The difficulty with this site on bacterial shikimate kinase is its mixed chemistry: arginines and acidic side chains lie among phenylalanines, leucines and isoleucines, mostly on helices. A binder has to cover nonpolar surface without stranding the charges beside it. Ours is a nanobody, and all the structures and binding effects described here come from evaluating computer-built interfaces, with nothing measured.

Target sequence: MAKQNIILTGFMGTGKTTVGKLLAAHLGYDFVDTDHLIEVRSGQSIPEIFREKGEAAFREMEAALACELAEKKALVISTGGRMMLDPANAKALGRTGTVFCLMATPEEILERVSRDTHIRPLLEAPDPIERIVGLMRQREEGYGRFPRLMTSGKTPAQVMADLLRMLSSEKA

Starting nanobody: EVQLQASGGGLVQAGGSLRLSCAASRSISIDWAMGWYRQAPGKQRELVASIYGNGTTYYPDSVKGRFAISRDNAENTVYLQMNSLKPEDTAVYYCNTENEYYQHFWGQGTQVTVSS

In silico complex, binder last:
């Protein structure tokens, strides 16, 4: 019954992986990045999966991984940005894990994703800030289901400290 | 791979109206952005309208109040209603969708020509 996993969700570019690794090290937990694990297991990048197999195949991979990880303990899990917006995935992972949504400003998200060489060509369409803002607005209600933490203006260590305080508040 | 098929372009007199449509070959997630861009000869491609599955829209000032984007999620189709057309709206119009990894999928262009 006690939740022994921590789930970090939120947009790509909010620092989930960096903060998640620090948090796992601090707690003595193992760290899992679901997008990375899907890429390793499939032998394809996520953009390749979308182009070659389609969205439905990718969502099936996410759902299978949610069920698998929900049966484990002492994990910090960094999820893809939409993974926890699926009710079945949220139910599975939320049963054994505490969920937090990491947030950042649109400008900071753009800066961070622009440094990733796999993503830079994907951002060459015009008006990337407006596209990021639109996606944030689309997901505002879905992310509102989870405790949110703004990461802008904070170091990864400061974000981890905030998460630890929130974890203490979740334990009654 | 999702493929986008745009249609509805053509020649119209200034002040007239035109409706573009864009059908996707596969189901598009509700939270993928769908939108329209345009490119006039010798210019950079520019966003003219975007919409998400929850109905959130965006328009640049150059078309705001004249263009209206709408989306039929059940038919995987997005529409652009263009009213009060001006000669400067003359361009090739491209439909687009974008997933949560900022990966873009583009349709073929459709020519819109607005005569003075």
């Amino acid at each position: 019954m006690a939740k022994q996993n921590i789930i970090l969700t939120g947009f790509m570019g909010t620092g989930k992986t960096t903060v998640g690794k620090l948090l796992a090290a601090h707690l003595g937990y193992d760290f899992v990045d679901t997008d990375h694990l899907i890429e390793v297991r499939s032998g394809q990048s996520i953009p390749e999966i979308f182009r070659e197999k389609g969205e439905a195949a990718f969502r099936e991979m996410e759902a299978a991984l949610a069920c698998e990880l929900a049966e484990k303990k002492a994990l910090v899990i960094s999820t893809g940005g939409r993974m926890m917006l699926d009710p079945a995935n949220a139910k599975a992972l939320g049963r054994t894990g505490t969920v937090f949504c990491l947030m950042a400003t649109p400008e900071e998200i753009l800066e961070r994703v622009s440094r990733d060489t796999h993503i830079r060509p994907l951002l060459e369409a015009p008006d990337p800030i407006e596209r990021i803002v639109g996606l944030m607005r689309q997901r505002e209600e879905g992310y509102g289901r989870f405790p949110r933490l703004m990461t802008s203006g904070k170091t990864p260590a400061q974000v981890m400290a905030d998460l630890l305080r929130m974890l203490s508040s979740e334990k009654a | 791979e999702v493929q986008l098929q745009a249609s509805g372009g053509g020649l119209v007199q200034a002040g007239g109206s035109l409706r573009l449509s864009c059908a996707a070959s596969r189901s598009i997630s509700i939270d993928w952005a769908m939108g329209w861009y345009r490119q006039a000869p010798g210019k950079q491609r520019e966003l003219v309208a975007s919409i998400y599955g929850n109905g959130t829209t965006y328009y640049p000032d150059s078309v705001k109040g004249r263009f209206a984007i709408s989306r039929d999620n059940a038919e995987n189709t997005v529409y652009l209603q263009m009213n009060s057309l001006k000669p400067e709206d003359t361009a090739v119009y491209y439909c687009n969708t974008e997933n949560e990894y900022y990966q873009h999928f583009w349709g073929q262009g459709t020519q819109v020509t607005v005569s003075s």

Both chains are numbered sequentially, without an antibody numbering scheme.

## Trial 1: Arginine at position 35

Gly35Arg, in CDR1, ranks about level with the starting design. The glycine has no lasting partner, whereas the arginine lies against target Arg131. That adds packing but brings like charges together, and the effects may cancel. The starting design remains the running best.

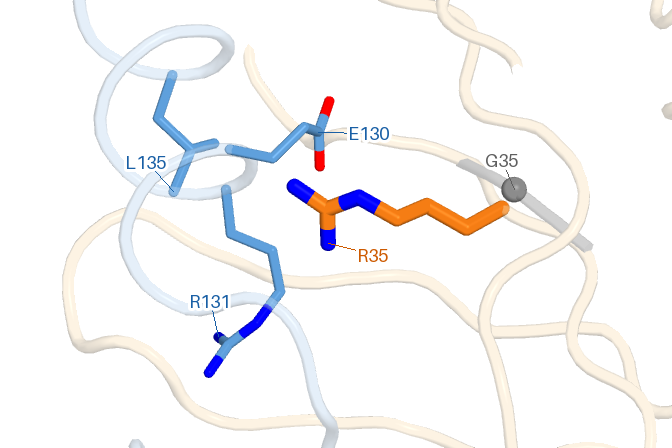
Gly35Arg near target Glu130, Arg131 and Leu135, with the old residue gray, the new one orange and target residues blue. These views use one predicted model apiece and draw its polar contacts as dashes; the discussion ignores those that don't recur across predictions.

## Trial 2: Positions 98 and 104

Together, Glu98Phe and His104Asp in CDR3 give a predicted gain. Position 98 gives up its salt bridge to target Arg131, but the ring still rests on that arginine and also reaches Leu135. Position 104 loses a backbone hydrogen bond to target Arg51 and its packing against Ala125.

Covering the leucine plausibly helps, but the pose shifts too, with framework Tyr37 now hydrogen bonding to target Asp127, and neither substitution can be credited alone. Both are carried forward.

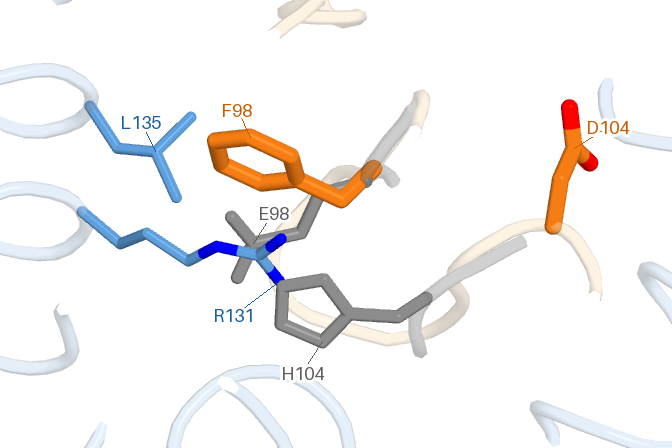
Glu98Phe and His104Asp with target Arg131 and Leu135, the old binder superimposed on the new pose.

## Trial 3: Histidine at position 101

Tyr101His leaves predicted affinity essentially unchanged and is not kept. The smaller CDR3 ring holds on to target Ile46 and Phe50 but loses Phe58 and the hydrogen bond to Asp35. Perhaps the retained packing is the part that matters most.

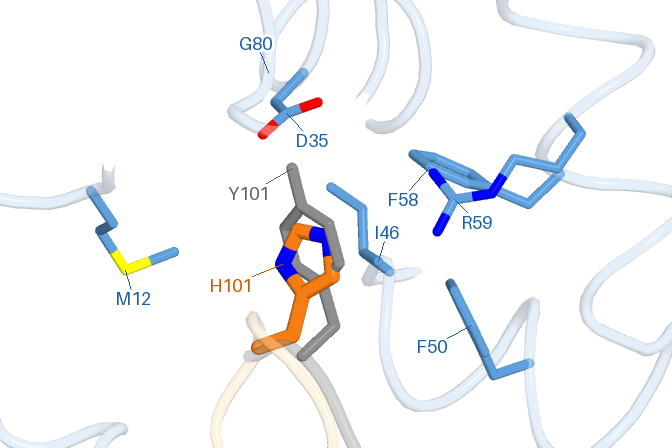
Tyr101His among target residues including Asp35, Ile46, Phe50 and Phe58.

## Trial 4: Positions 30 and 98

With Ile30Asn and Phe98Tyr, the modelled interface improves, giving a new running best. In CDR1, Ile30 only grazes target Arg82 and Gln138, while Asn30 makes a backbone hydrogen bond with Gln138. Tyr98 covers target Arg131 and Leu135 just as phenylalanine does. The new bond is a tempting explanation, though this trial cannot separate the substitutions.

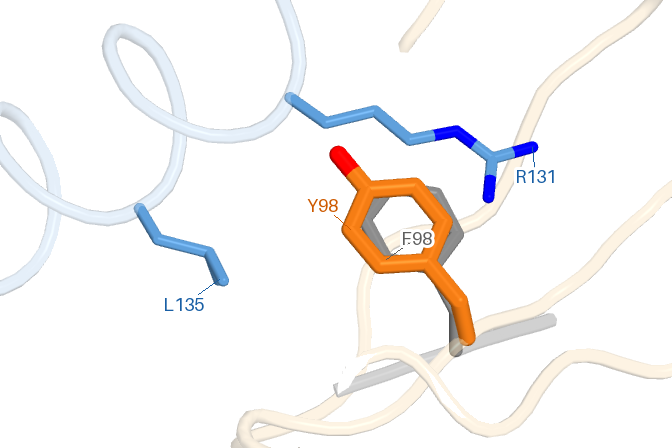
Phe98Tyr beside target Arg131 and Leu135.

## Trial 5: Valine at position 98

Tyr98Val ranks lower, so the tyrosine stays. Valine still meets target Arg131 but falls short of Leu135, and binder Glu100 loses its salt bridge to target Arg139. A short, branched side chain seems unable to span the helical surface that the ring covers.

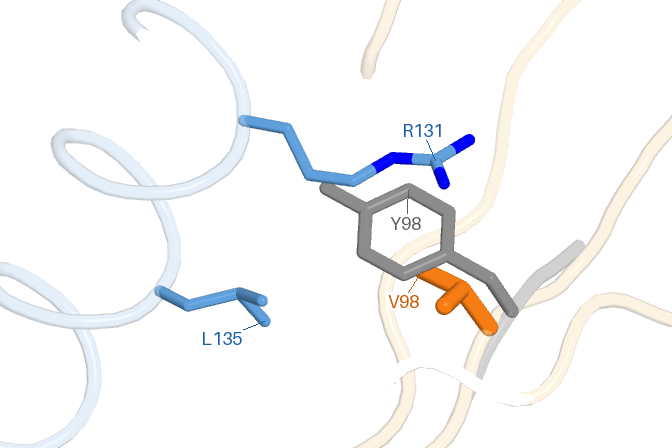
Tyr98Val with target Arg131 and Leu135.

## Trial 6: Positions 30 and 100

Asn30Lys with Glu100Arg produces a large predicted loss, and both are dropped. The variant cannot be placed reliably on the target, so its contacts are unknown. In the running best, Asn30 bonds to target Gln138, and Glu100 in CDR3 pairs with target Arg59 and Arg139. Reversing that charge probably causes repulsion, though the lysine may contribute too.

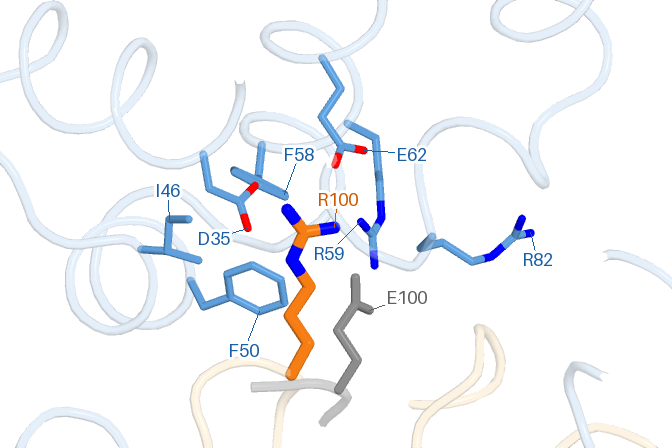
Glu100Arg, with the variant overlaid on the earlier pose, near target residues including Arg59, Glu62 and Arg82.

## Trial 7: Positions 54 and 102

The pair Asn54Pro and Tyr102Ile is expected to reduce affinity. In CDR2, proline loses the asparagine's contact with target Gln138. In CDR3, Tyr102 sits among target Phe11, Leu122, Arg131 and Leu135, whereas isoleucine lies against Pro47 instead. Vacating that largely nonpolar pocket is a likely cost, though the proline confounds the comparison. Neither is retained.

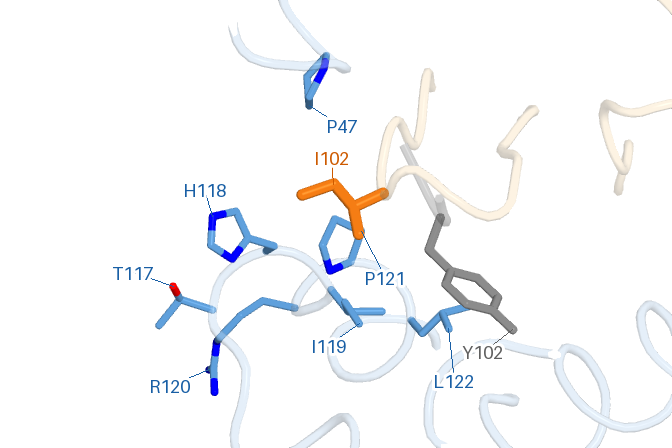
Tyr102Ile with target Pro47 and the stretch from Thr117 to Leu122.

## Trial 8: Isoleucine at position 98

Predicted affinity decreases sharply with Tyr98Ile, which is discarded. As with valine, contact with target Arg131 survives, Leu135 is lost, and binder Glu100 no longer pairs with target Arg139. Hydrophobicity alone appears insufficient here. The contacts do not explain why isoleucine fares worse than valine.

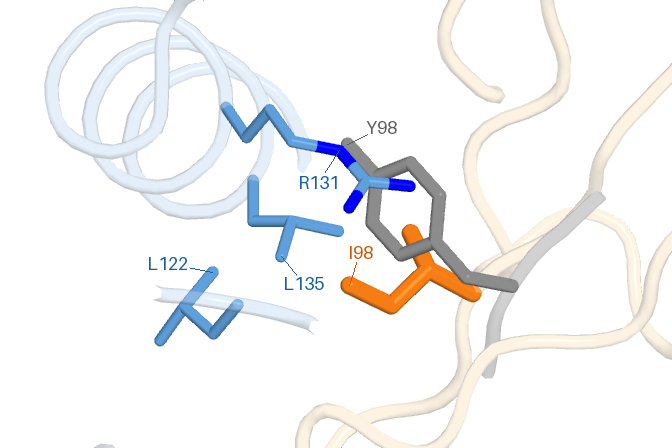
Tyr98Ile near target Leu122, Arg131 and Leu135.

## Trial 9: Positions 32 and 58

Combining Trp32Tyr and Tyr58Asn makes the modelled interface deteriorate. The new CDR1 ring stays against target Phe50 and touches Glu55, but lacks the tryptophan's hydrogen bond to that glutamate. In CDR2, Asn58 fails to maintain the tyrosine's packing against target Glu130. Either loss could be responsible, and the running best stands.

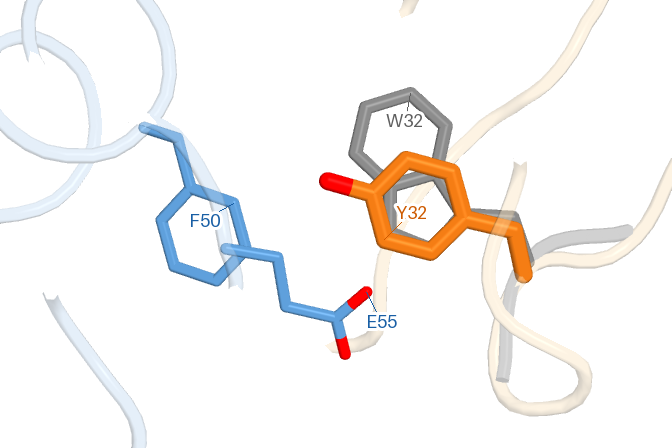
Trp32Tyr beside target Phe50 and Glu55.

## Trial 10: Alanine at position 98

Tyr98Ala ranks far lower and is rejected. Its methyl group only brushes target Arg131 and Leu135, both of which the tyrosine covers. Taken with valine and isoleucine, this suggests that the position needs a broad, flat side chain able to lie across both residues.

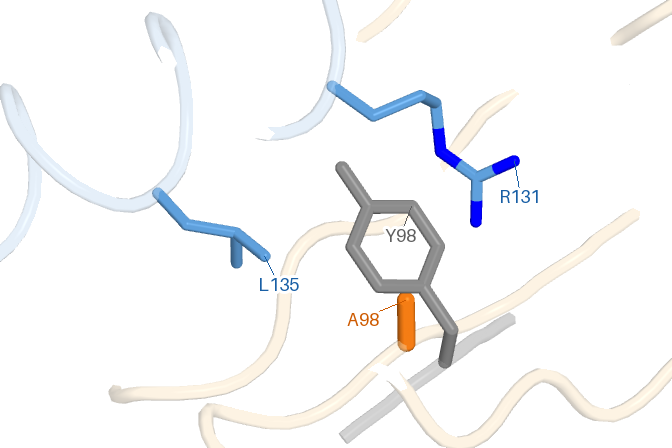
Tyr98Ala with target Arg131 and Leu135.

## Trial 11: Positions 58 and 99

Tyr58Val plus Asn99Ala brings a predicted loss, and neither goes forward. Valine preserves contact with target Glu130, and alanine gives up only glancing contacts with target Phe50 and Leu135. The cost may be indirect: binder Tyr98 slips off target Leu135, Tyr101 stops packing against target Asp35, and Asn96 loses a hydrogen bond to target Arg131.

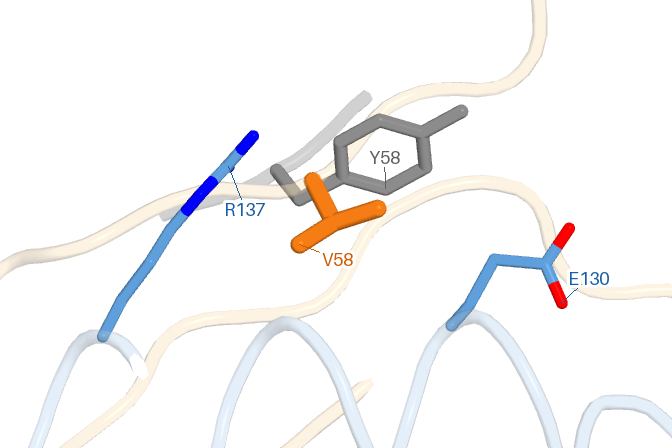
Tyr58Val near target Glu130 and Arg137.

## Trial 12: Arginine at position 102

On its own, Tyr102Arg is expected to reduce affinity, and it is set aside. The side chain leaves the pocket lined by target Phe11, Leu122 and Leu135 and settles against Phe50, close to the like charge of Arg51. A cation probably suits neither the pocket nor this alternative location.

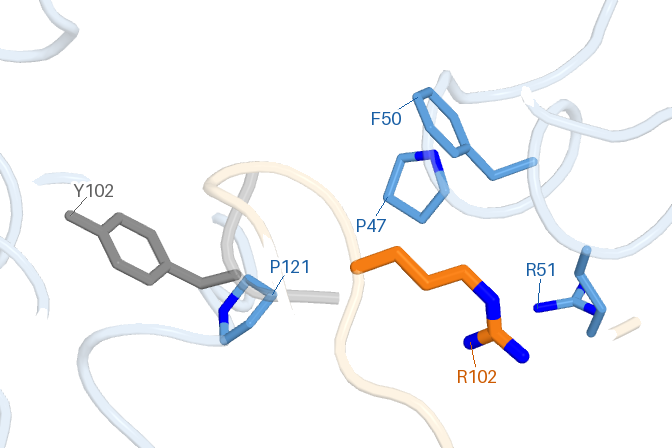
Tyr102Arg with target Pro47, Phe50, Arg51 and Pro121, the old binder superimposed on the new pose.

## Trial 13: Positions 99 and 101

The variant carrying Asn99Glu and Tyr101Arg ranks lower. Both residues form new salt bridges, Glu99 with target Arg139 and Arg101 with target Asp35. However, the tyrosine's packing against target Ile46, Phe50 and Phe58 disappears. Ion pairs must repay the cost of shedding water, and these may not also make up for the missing ring. The running best is unchanged.

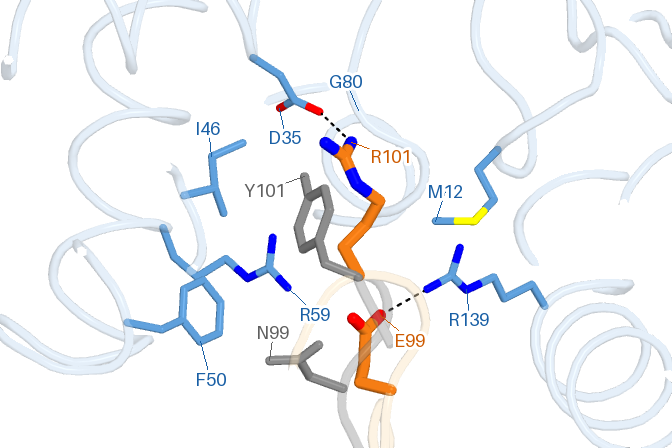
Asn99Glu and Tyr101Arg among target residues including Asp35, Ile46, Phe50 and Arg139.

## Trial 14: Phenylalanine at position 102

Predicted affinity increases with Tyr102Phe, which joins the running best. The ring keeps target Phe11, Leu122, Arg131 and Leu135 as neighbours and adds Met12 and Ile132. Only a hydroxyl has been removed, so the likely reason is that a wholly nonpolar ring settles more comfortably into this pocket.

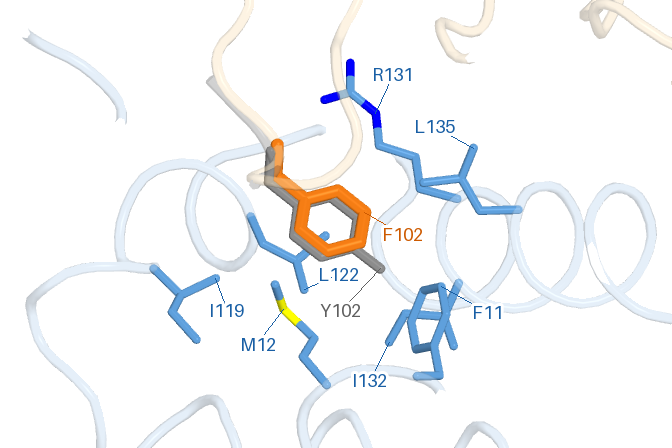
Tyr102Phe amid target residues including Phe11, Met12, Leu122, Ile132 and Leu135.

## Trial 15: Positions 33 and 98

Ala33Gly with Tyr98Phe makes no appreciable difference to the ranking, and the pair is not adopted. Either residue at CDR1 position 33 only skims target Leu135, and either ring at 98 covers Arg131 and Leu135. Binder Phe102 loses those same partners, while Tyr52 gains hydrogen bonds to target Glu130. Unless these effects mask it, the hydroxyl at 98 contributes little.

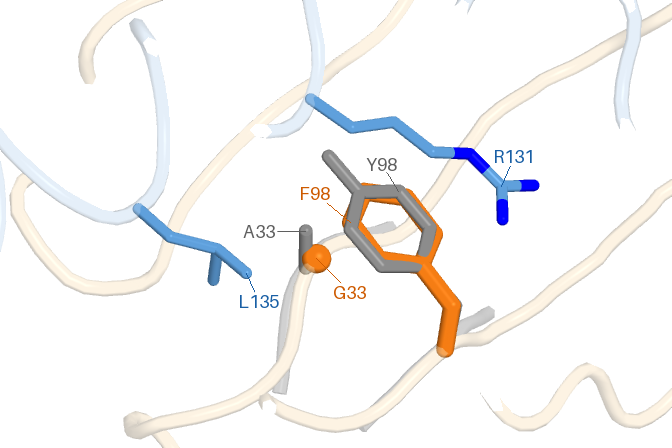
Ala33Gly and Tyr98Phe with target Arg131 and Leu135.

## Trial 16: Valine at position 52

Tyr52Val is predicted to be roughly neutral, and the tyrosine is retained. Valine touches the same target residues, Gly134 and Gln138, so this CDR2 position apparently does not require a ring. Binder Ser29 loses its hydrogen bond to target Glu55 without an evident net cost.

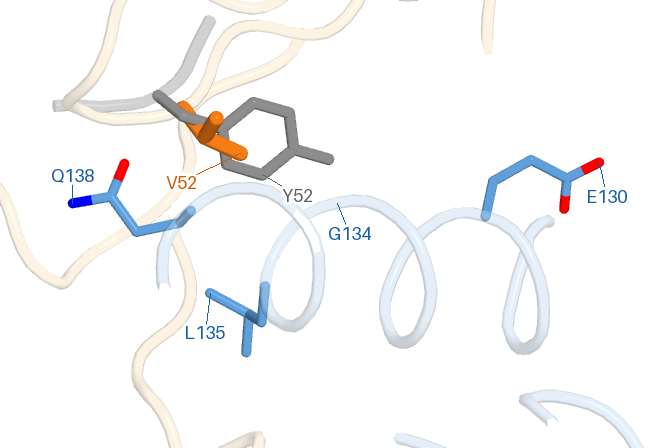
Tyr52Val near target Glu130, Gly134, Leu135 and Gln138.

## The final design

The overall best is the design from trial 14, which carries Ile30Asn, Glu98Tyr, Tyr102Phe and His104Asp. It ranks far higher than the start, and its interface is predicted with confidence. Asp104, initially without a stable partner, forms a salt bridge with target Arg131 in this model.

Final nanobody: EVQLQASGGGLVQAGGSLRLSCAASRSISNDWAMGWYRQAPGKQRELVASIYGNGTTYYPDSVKGRFAISRDNAENTVYLQMNSLKPEDTAVYYCNTYNEYFQDFWGQGTQVTVSS

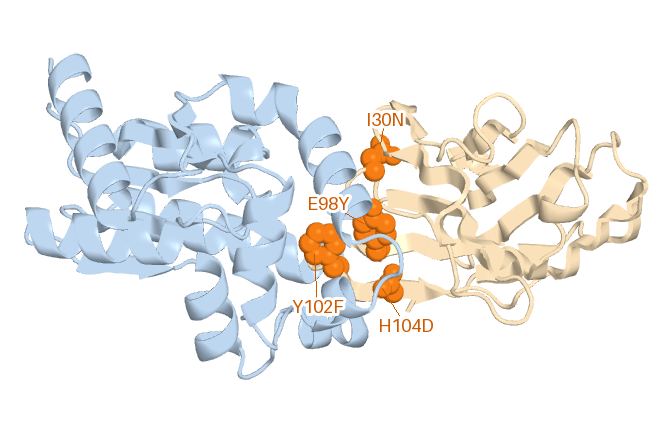
The whole final complex, with the target pale blue, the binder pale orange and side chains that differ from the start as orange spheres.

## What the target wants

The predictions favor an interface built around aromatic residues in CDR3. The clearest preferences are tyrosine or phenylalanine at 98, spanning target Arg131 and Leu135, and phenylalanine at 102, in the pocket around target Phe11, Met12 and Ile132. Position 101 appears to suit a ring against target Ile46 and Phe50, with histidine doing about as well as tyrosine.

Evidence for the surrounding positions comes mostly from paired substitutions and is less direct. It supports glutamate at 100 facing target Arg59, tryptophan at 32 bonding to target Glu55, and keeping Asn30, Tyr58 and Asn99 in the binder. Position 52 tolerates a smaller side chain.

The predictions argue against small or branched aliphatic residues at 98, positive charge at 102 and probably at 100, and giving up aromatic packing to obtain extra salt bridges.